The site on this MoaD/ThiS family protein from Aminivibrio posed a mixed chemical problem. Much of it was loop, with greasy side chains, exposed backbone and positive charges lying close together, so a binder had to cover hydrocarbon without stranding polar groups. Every structure and outcome here came from computer modelling, and none was measured.

The target sequence: MQYTVRFFGVLAMNLGVTSGEAVVLELPENPVYGDVLDGIRERFAGHIPPSMWDEEAGCLHRGILAFGADGKFLARNRDLPLPGGGEVRFHLPLSGG

The starting design, a 90-residue minibinder: GITREKIFRYKDSGGRPVTLRVILRPSEEDPSEKVAEVTFITTRGDRRTELTLELEEENVDDFIESIAALNPELAAKLKVLLNEFFGLEA

In silico complex, binder last:
């Protein structure tokens, strides 16, 4: 199925996309948050700076905040159901740039 | 319900000032539940950017750990505020 993610600020710059640009992922049916994370890694394979990824957790770096279009914060748990609004958004508000 | 507001100021990794506004309020979807509305406000010249997200009690610890990854001092202040509001044990 197709699913949308968006990266803001310095994250977009590091991935070579425009801040707030819709990035469409192909995911399994009935996806969970871990499927989104795996889709991001596949979509940007070879272009994710090592500092943006947590290999042990299989997630983005802990300082990267995730939330839905509904504004609800997503914890770093790969098994979470996806938020309302049909997308996940990522921001790194504590990092300059 | 009861609404409270707290303002924190910090500098990002590039030394730029950022304002963090925390509004402690009942959930609009379920007024019996508490939420923390967190807004990161950045000003560069005439431009103002706001990022707002909503925290439920179950997500407070993970959010604090995410903040602590880059700003432990801010995380400690937020932990005190959020634990008090949600009635979490120290």
């Amino acid at each position: 199925m197709q699913y949308t993610v968006r990266f803001f600020g310095v994250l977009a710059m590091n991935l070579g996309v425009t801040s707030g640009e819709a990035v469409v992922l192909e995911l399994p049916e009935n996806p969970v948050y871990g499927d989104v994370l795996d889709g991001i890694r596949e979509r940007f394979a070879g272009h994710i700076p090592p500092s943006m990824w947590d290999e042990e957790a299989g997630c983005l770096h802990r300082g990267i905040l995730a939330f839905g279009a509904d504004g609800k914060f997503l914890a770093r748990n790969r098994d979470l159901p996806l938020p309302g609004g049909g997308e996940v958004r990522f921001h790194l508000p504590l990092s300059g740039g | 319900g009861i609404t409270r507001e707290k303002i924190f100021r910090y500098k990002d990794s590039g030394g730029r000032p950022v304002t963090l506004r925390v509004i402690l309020r009942p959930s609009e979807e379920d007024p019996s539940e508490k939420v923390a509305e967190v807004t990161f406000i950045t000003t560069r010249g005439d431009r103002r950017t706001e990022l707002t997200l909503e925290l439920e009690e179950e997500n407070v610890d993970d959010f604090i750990e995410s903040i602590a990854a880059l700003n432990p001092e801010l995380a400690a202040k937020l932990k005190v505020l959020l634990n008090e509001f949600f009635g979490l044990e120290a």

Each variant was made from the running best and compared with it. Mutations always refer to the binder.

## L53F+E54I

We began on the binder's fourth strand, where Leu53 packed against target Leu65 and Phe67, and Glu54 paired its backbone with target Gly71 and Phe73. Predicted affinity rose, and this variant became the running best. Phe53 now lay against the target's Phe67 and Phe73, while Ile54 kept the backbone pairing and added packing on target Lys72. Aromatic contact and a branched side chain suited to strands may both have helped.

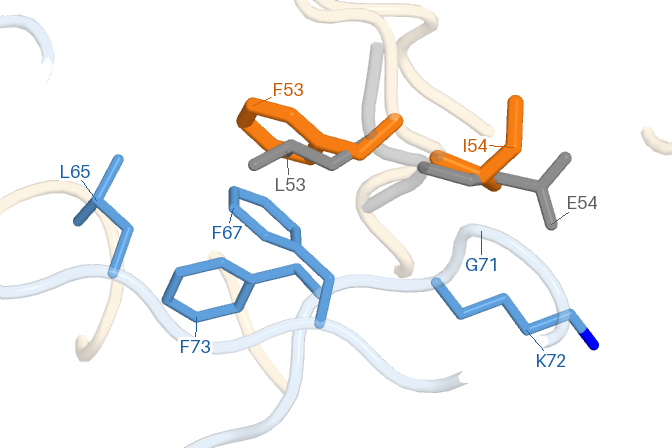
L53F+E54I beside target Leu65, Phe67, Gly71, Lys72 and Phe73, with old side chains gray, new ones orange and target residues blue. These views use one predicted model apiece and draw its polar contacts as dashes; a bond that most other predictions lack is treated as absent in the text.

## L51R+S66I

Leu51 rested on target Phe67, His91 and Pro93; Ser66, in the first helix, hydrogen-bonded to the backbone of target Arg62. The predicted loss was large. Arg51 traded Phe67 and Pro93 for target Phe8. Ile66 touched more of the target but could not hydrogen-bond through its side chain, and binder Asp62 lost its salt bridge to Arg62. Extra packing apparently did not repay those losses.

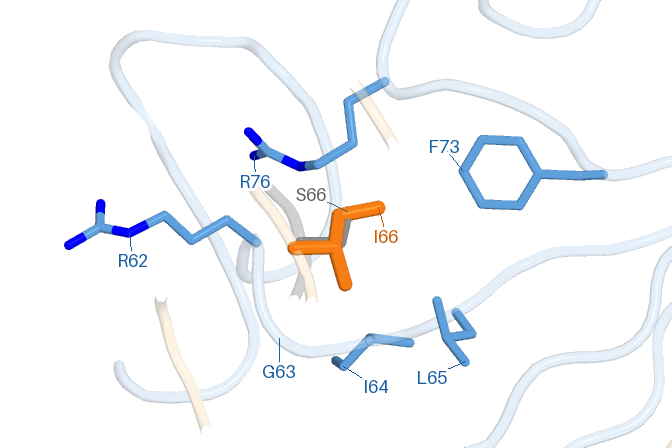
S66I with target Arg62, Gly63, Leu65, Phe73 and Arg76.

## E29Y+L55A

Glu29, in a loop, formed a salt bridge with target Lys72, and Leu55 packed on target Phe73. This variant badly underperformed in silico. Neither replacement kept a steady contact, so losing the charge pair, the hydrophobic cover or both could explain it.

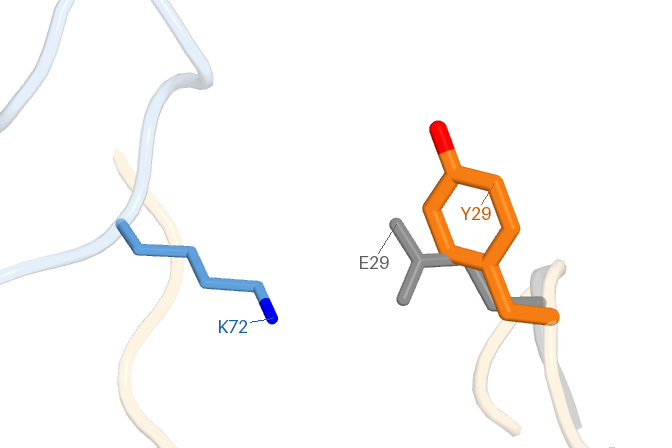
E29Y near target Lys72.

## N59E+L74Y

Asn59 both packed on target Phe73 and hydrogen-bonded to its backbone, while the binder's Leu74 just grazed target Leu94. Predicted affinity fell sharply, and the model could not place the binder with confidence. Glutamate lacks asparagine's hydrogen-bond donor, which may have mattered, but there were no reliable contacts to inspect.

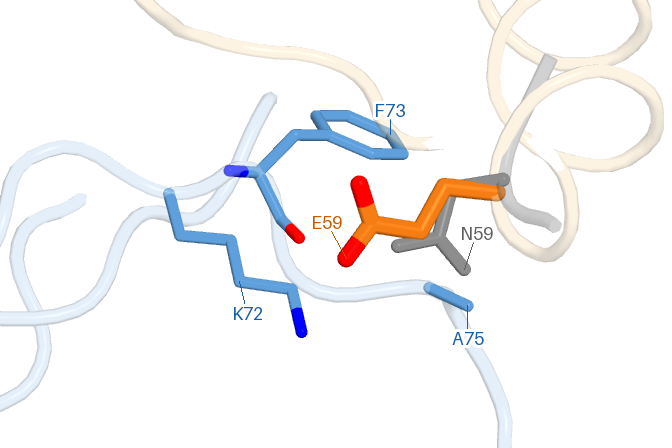
N59E with target Lys72, Phe73 and Ala75.

## E56K+E65Y

Here Glu56 was paired with target Lys72 and Glu65 with target Arg62, each by a salt bridge and packing. The mutations were expected to hurt greatly. Lys56 made no steady contact; Tyr65 packed on and hydrogen-bonded to Arg62, but carried no charge. Removing acids opposite these basic residues was the likely cost.

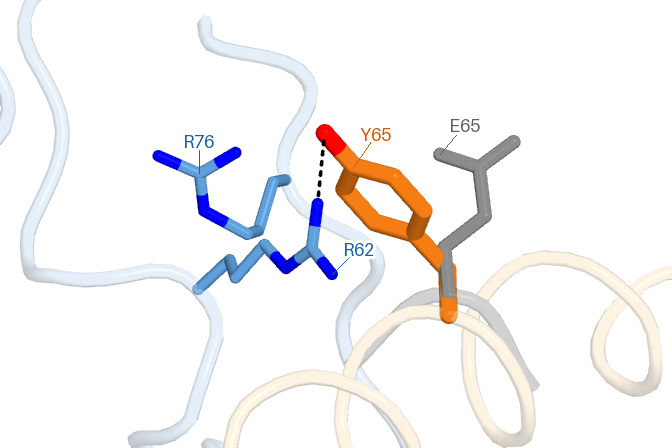
E65Y with target Arg62 and Arg76.

## E33K+P72R

Neither Glu33, in a loop, nor Pro72, in the second helix, touched the target steadily. Predicted affinity was essentially unchanged, and the running best stayed. The new side chains also made no lasting contact, which probably explains why added positive charge was tolerated here.

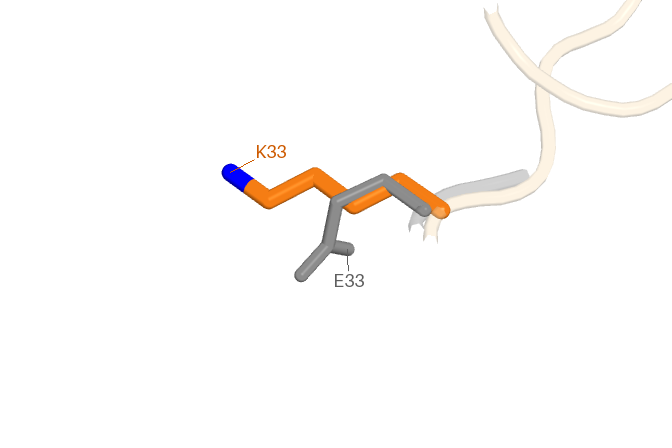
E33K, with no target residue close enough to be drawn.

## E29F+E65A

This pair replaced Glu29 and Glu65, the salt-bridge partners of target Lys72 and Arg62 respectively. The result was a predicted loss. Phe29 found no steady partner, and Ala65 kept only packing on Arg62. Again, the missing charge pairs offered a plausible reason.

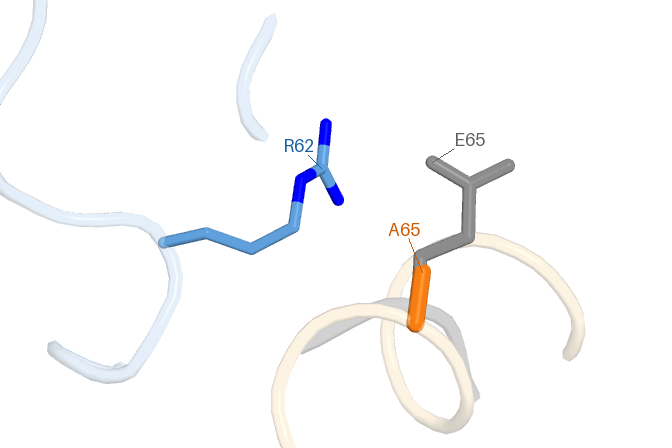
E65A beside target Arg62.

## R44F+A69P

Arg44, on the third strand, had no steady target contact, and Ala69 packed on target Arg62. Predicted affinity dropped steeply. Phe44 made no lasting contact either, Pro69 scarcely reached Arg62, and binder Asp62 lost its salt bridge. Proline, lacking a backbone NH, may have distorted the first helix.

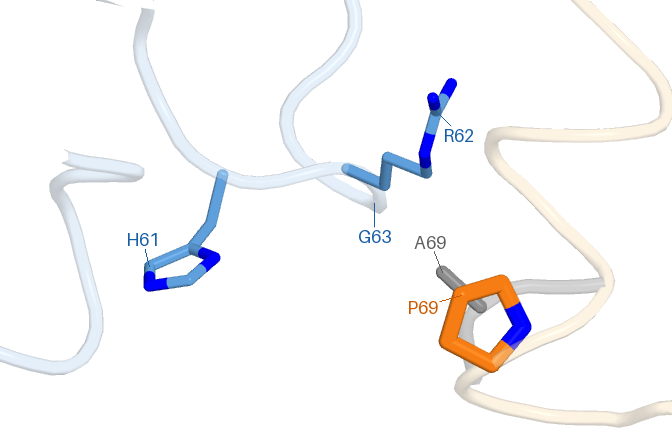
A69P with target His61, Arg62 and Gly63.

## E29R+L55G

We returned to Glu29, opposite target Lys72, and Leu55, on target Phe73. The variant underperformed by a wide margin in silico. Both contacts vanished, as did the backbone hydrogen bond from binder Ile54 to Phe73. Flexible glycine may have loosened the strand, while arginine could not replace an acid as lysine's partner.

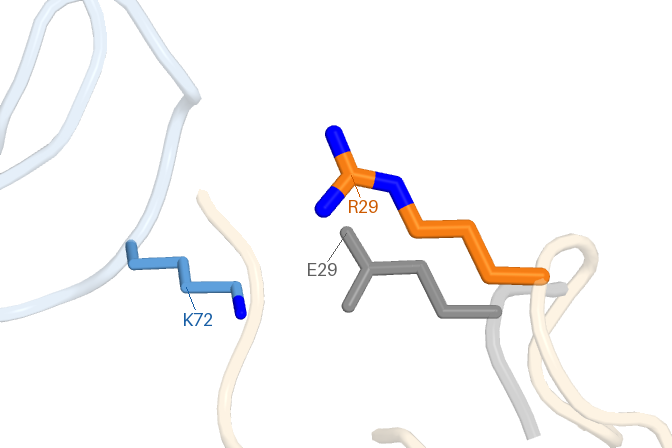
E29R near target Lys72.

## I67L+A69R

In the first helix, Ile67 packed on target Leu94 and Ala69 on target Arg62. A large predicted loss followed. Leu67 kept its contact, but Arg69 put positive charge beside Arg62, and binder Ser13 lost its hydrogen bonds to target Leu94 and Ser95. Repulsion was the likelier culprit, though it was not tested alone.

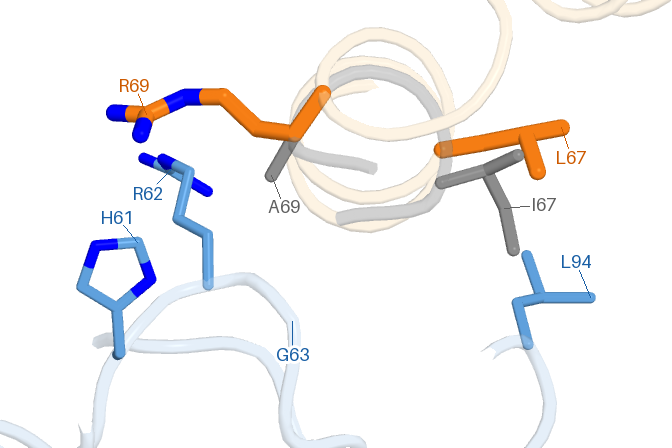
I67L+A69R with target His61, Arg62, Gly63 and Leu94.

## F40M+R44M

Phe40, on the third strand, spanned target Leu65, Pro93 and Leu94, whereas Arg44 had no steady partner. Together the mutations were expected to hurt considerably. Met44 added no contact, Met40 no longer reached Leu94, and binder Ser13 lost its hydrogen bond to target Ser95. A flexible chain probably covered this patch less well than a broad ring.

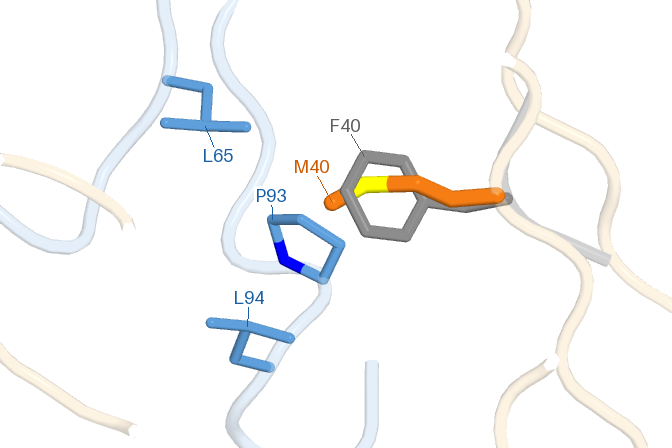
F40M with target Leu65, Pro93 and Leu94.

## F53K+A69R

Phe53 lay against target Phe67 and Phe73, and Ala69 against target Arg62. Predicted affinity fell a long way, with no trustworthy binding arrangement. Charge on an aromatic patch and an arginine facing another arginine were both plausible causes.

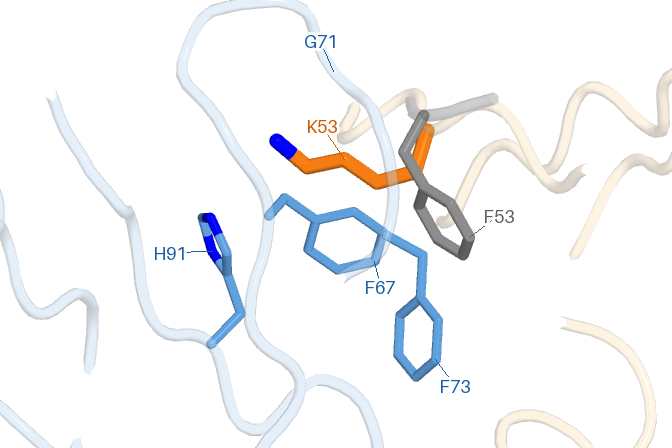
F53K with target Phe67, Gly71, Phe73 and His91.

## F53W+L70Y

Phe53, on target Phe67 and Phe73, now changed along with Leu70, which packed on target Gly63 and Leu94. In silico, the variant greatly underperformed, and its placement on the target was uncertain. Both replacements were bulkier, so crowding was possible, though no dependable contacts could confirm it.

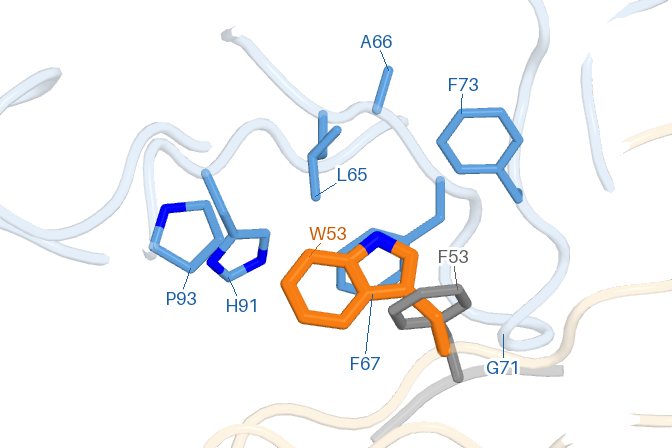
F53W with target Leu65, Phe67, Phe73, His91 and Pro93.

## D62Y+F63M

The binder's Asp62 formed a salt bridge with target Arg62, packed on target Ala75 and Arg76, and hydrogen-bonded to the latter's backbone. Phe63 packed on target Phe73. The predicted loss was severe. Met63 still touched Phe73, but Tyr62 kept only Ala75, suggesting that the small acid's polar network was hard to replace.

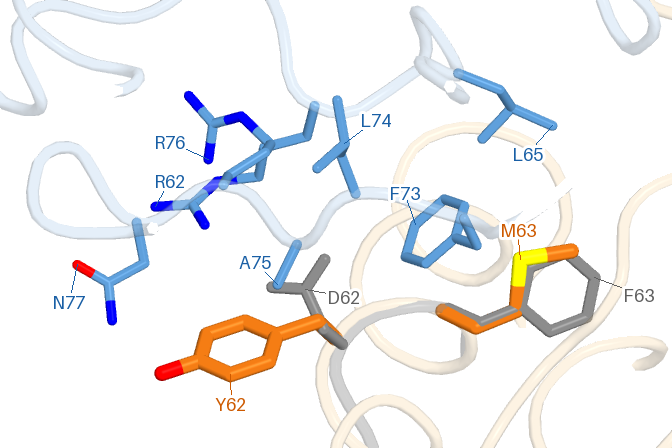
D62Y+F63M with target Arg62, Phe73, Ala75 and Arg76.

## F40L+N59Y

Phe40 covered target Leu65, Pro93 and Leu94, while Asn59 packed on target Phe73 and bonded to its backbone. Predicted affinity fell heavily. Leu40 retained only Pro93; Tyr59 spread across target Phe73, Ala75 and Leu80 but gave up the hydrogen bond. Both changes fitted earlier hints that the original ring and amide were useful.

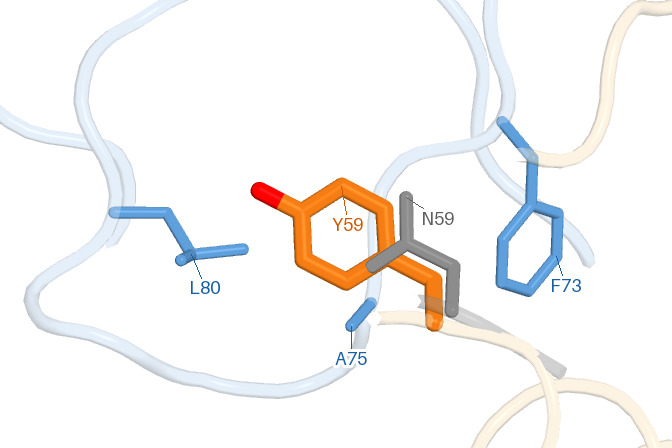
N59Y with target Phe73, Ala75 and Leu80.

## Y10I+R44K

Tyr10, on the first strand, packed on target Leu94, and Arg44 had no steady target contact. This variant outperformed the running best in silico and replaced it, carrying both mutations forward. Ile10 only brushed Leu94, and Lys44 made no lasting contact, but binder Asp12 gained packing on Leu94 and Ser13 on target Ser95. The neighbouring loop may have settled differently, although other contacts were lost and the gain had no clear explanation.

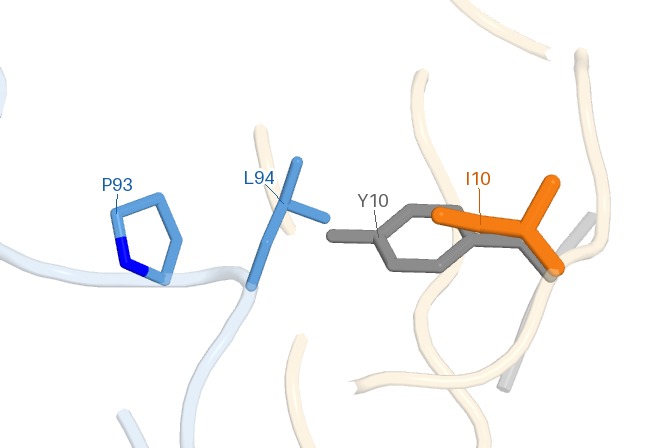
Y10I with target Pro93 and Leu94.

## R16T+S66N

Arg16, on the second strand, lightly touched target Gly96, and Ser66 hydrogen-bonded to the backbone of target Arg62. The pair was expected to hurt substantially. Thr16 lost contact, while Asn66 packed on target Arg62 and Leu65 without the hydrogen bond. As with Ile66, binder Asp62 lost its salt bridge, suggesting that larger side chains disturbed this corner.

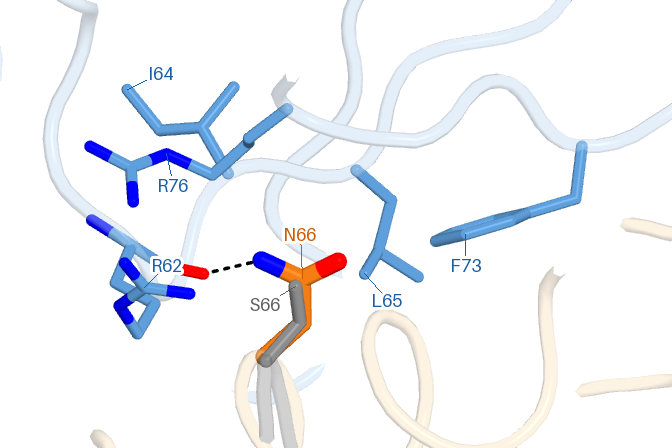
S66N with target Arg62, Leu65, Phe73 and Arg76.

## F53E+L70F

Phe53 sat on target Phe67 and Phe73, and Leu70 on target Gly63 and Leu94. The outcome was a large predicted loss. Glu53 hydrogen-bonded to target His91 but left Phe73, and Phe70 extended to target His61, Leu92 and Ser95. Those additions probably could not offset placing an acid among hydrophobic residues, and the bulkier ring may also have fitted poorly.

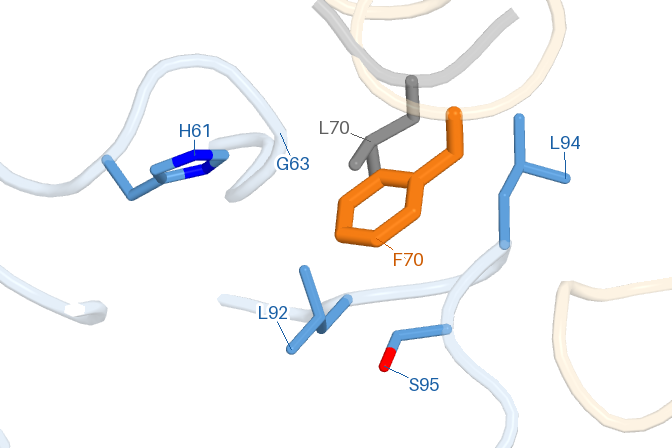
L70F with target His61, Gly63, Leu92, Leu94 and Ser95.

## I54T+L70I

Ile54 paired its backbone with target Gly71 and Phe73 and packed on target Lys72; Leu70 touched target Gly63 and Leu94. Predicted affinity fell. Thr54 kept the pairing but lost the lysine packing. Ile70 kept its partners, yet binder Ser13 lost its hydrogen bond and packing with target Ser95. Reduced cover of Lys72 or the changed shape at position 70 could have been responsible.

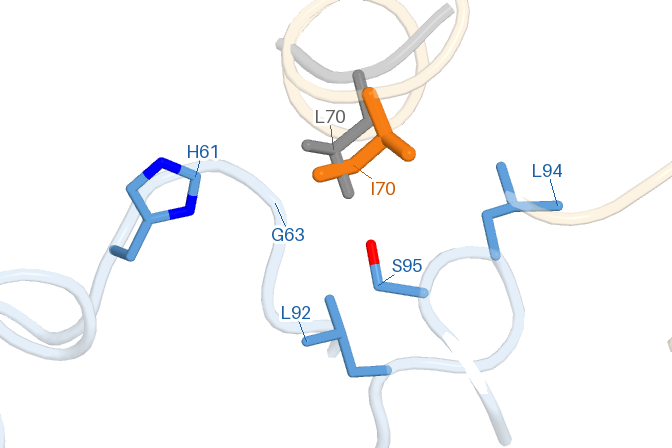
L70I with target Gly63, Leu92, Leu94 and Ser95.

## What the predictions favored

The best design overall was Y10I+R44K+L53F+E54I. It had a confidently modelled interface and a large predicted gain over the start.

Its sequence: GITREKIFRIKDSGGRPVTLRVILRPSEEDPSEKVAEVTFITTKGDRRTELTFILEEENVDDFIESIAALNPELAAKLKVLLNEFFGLEA

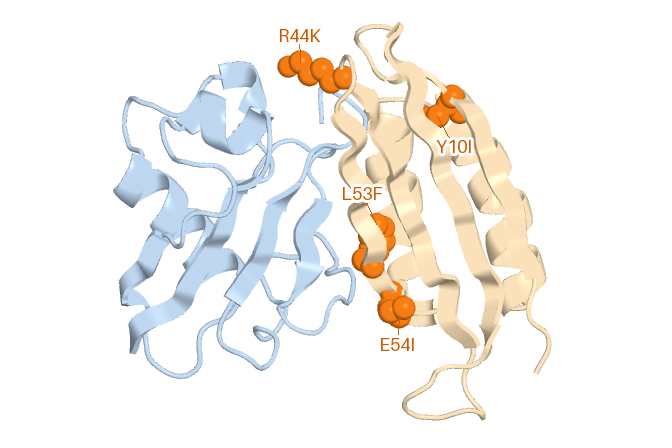
The whole final complex, with the target pale blue, the binder pale orange and side chains that differ from the start as orange spheres.

Because mutations came in pairs, the preferences at single positions remained inferences. The predictions favored a strand paired with target Gly71 and Phe73 through binder Ile54, with hydrophobic cover around it: Leu51 and Phe53 on target Phe67, and Phe53, Leu55 and Phe63 on target Phe73. Nearby, they favored the binder's broad Phe40 ring over target Leu65, Pro93 and Leu94, with binder Ile67 and Leu70 also meeting Leu94.

Around that core, they favored acids at binder positions 29 and 56 for target Lys72, and at 62 and 65 near target Arg62. The binder's small polar Ser13, Asn59 and Ser66 supplied hydrogen bonds to the target backbone, while compact Ala69 fitted beside Arg62.

The changes to avoid, by these predictions, were charge on the aromatic patch, positive residues facing the target's lysine and arginine, proline at binder position 69, shrinking the side chains at 40 or 55, and adding bulk at 66 or 70. Above all, the models favored keeping hydrogen bonds and salt bridges over trading them for broader contact.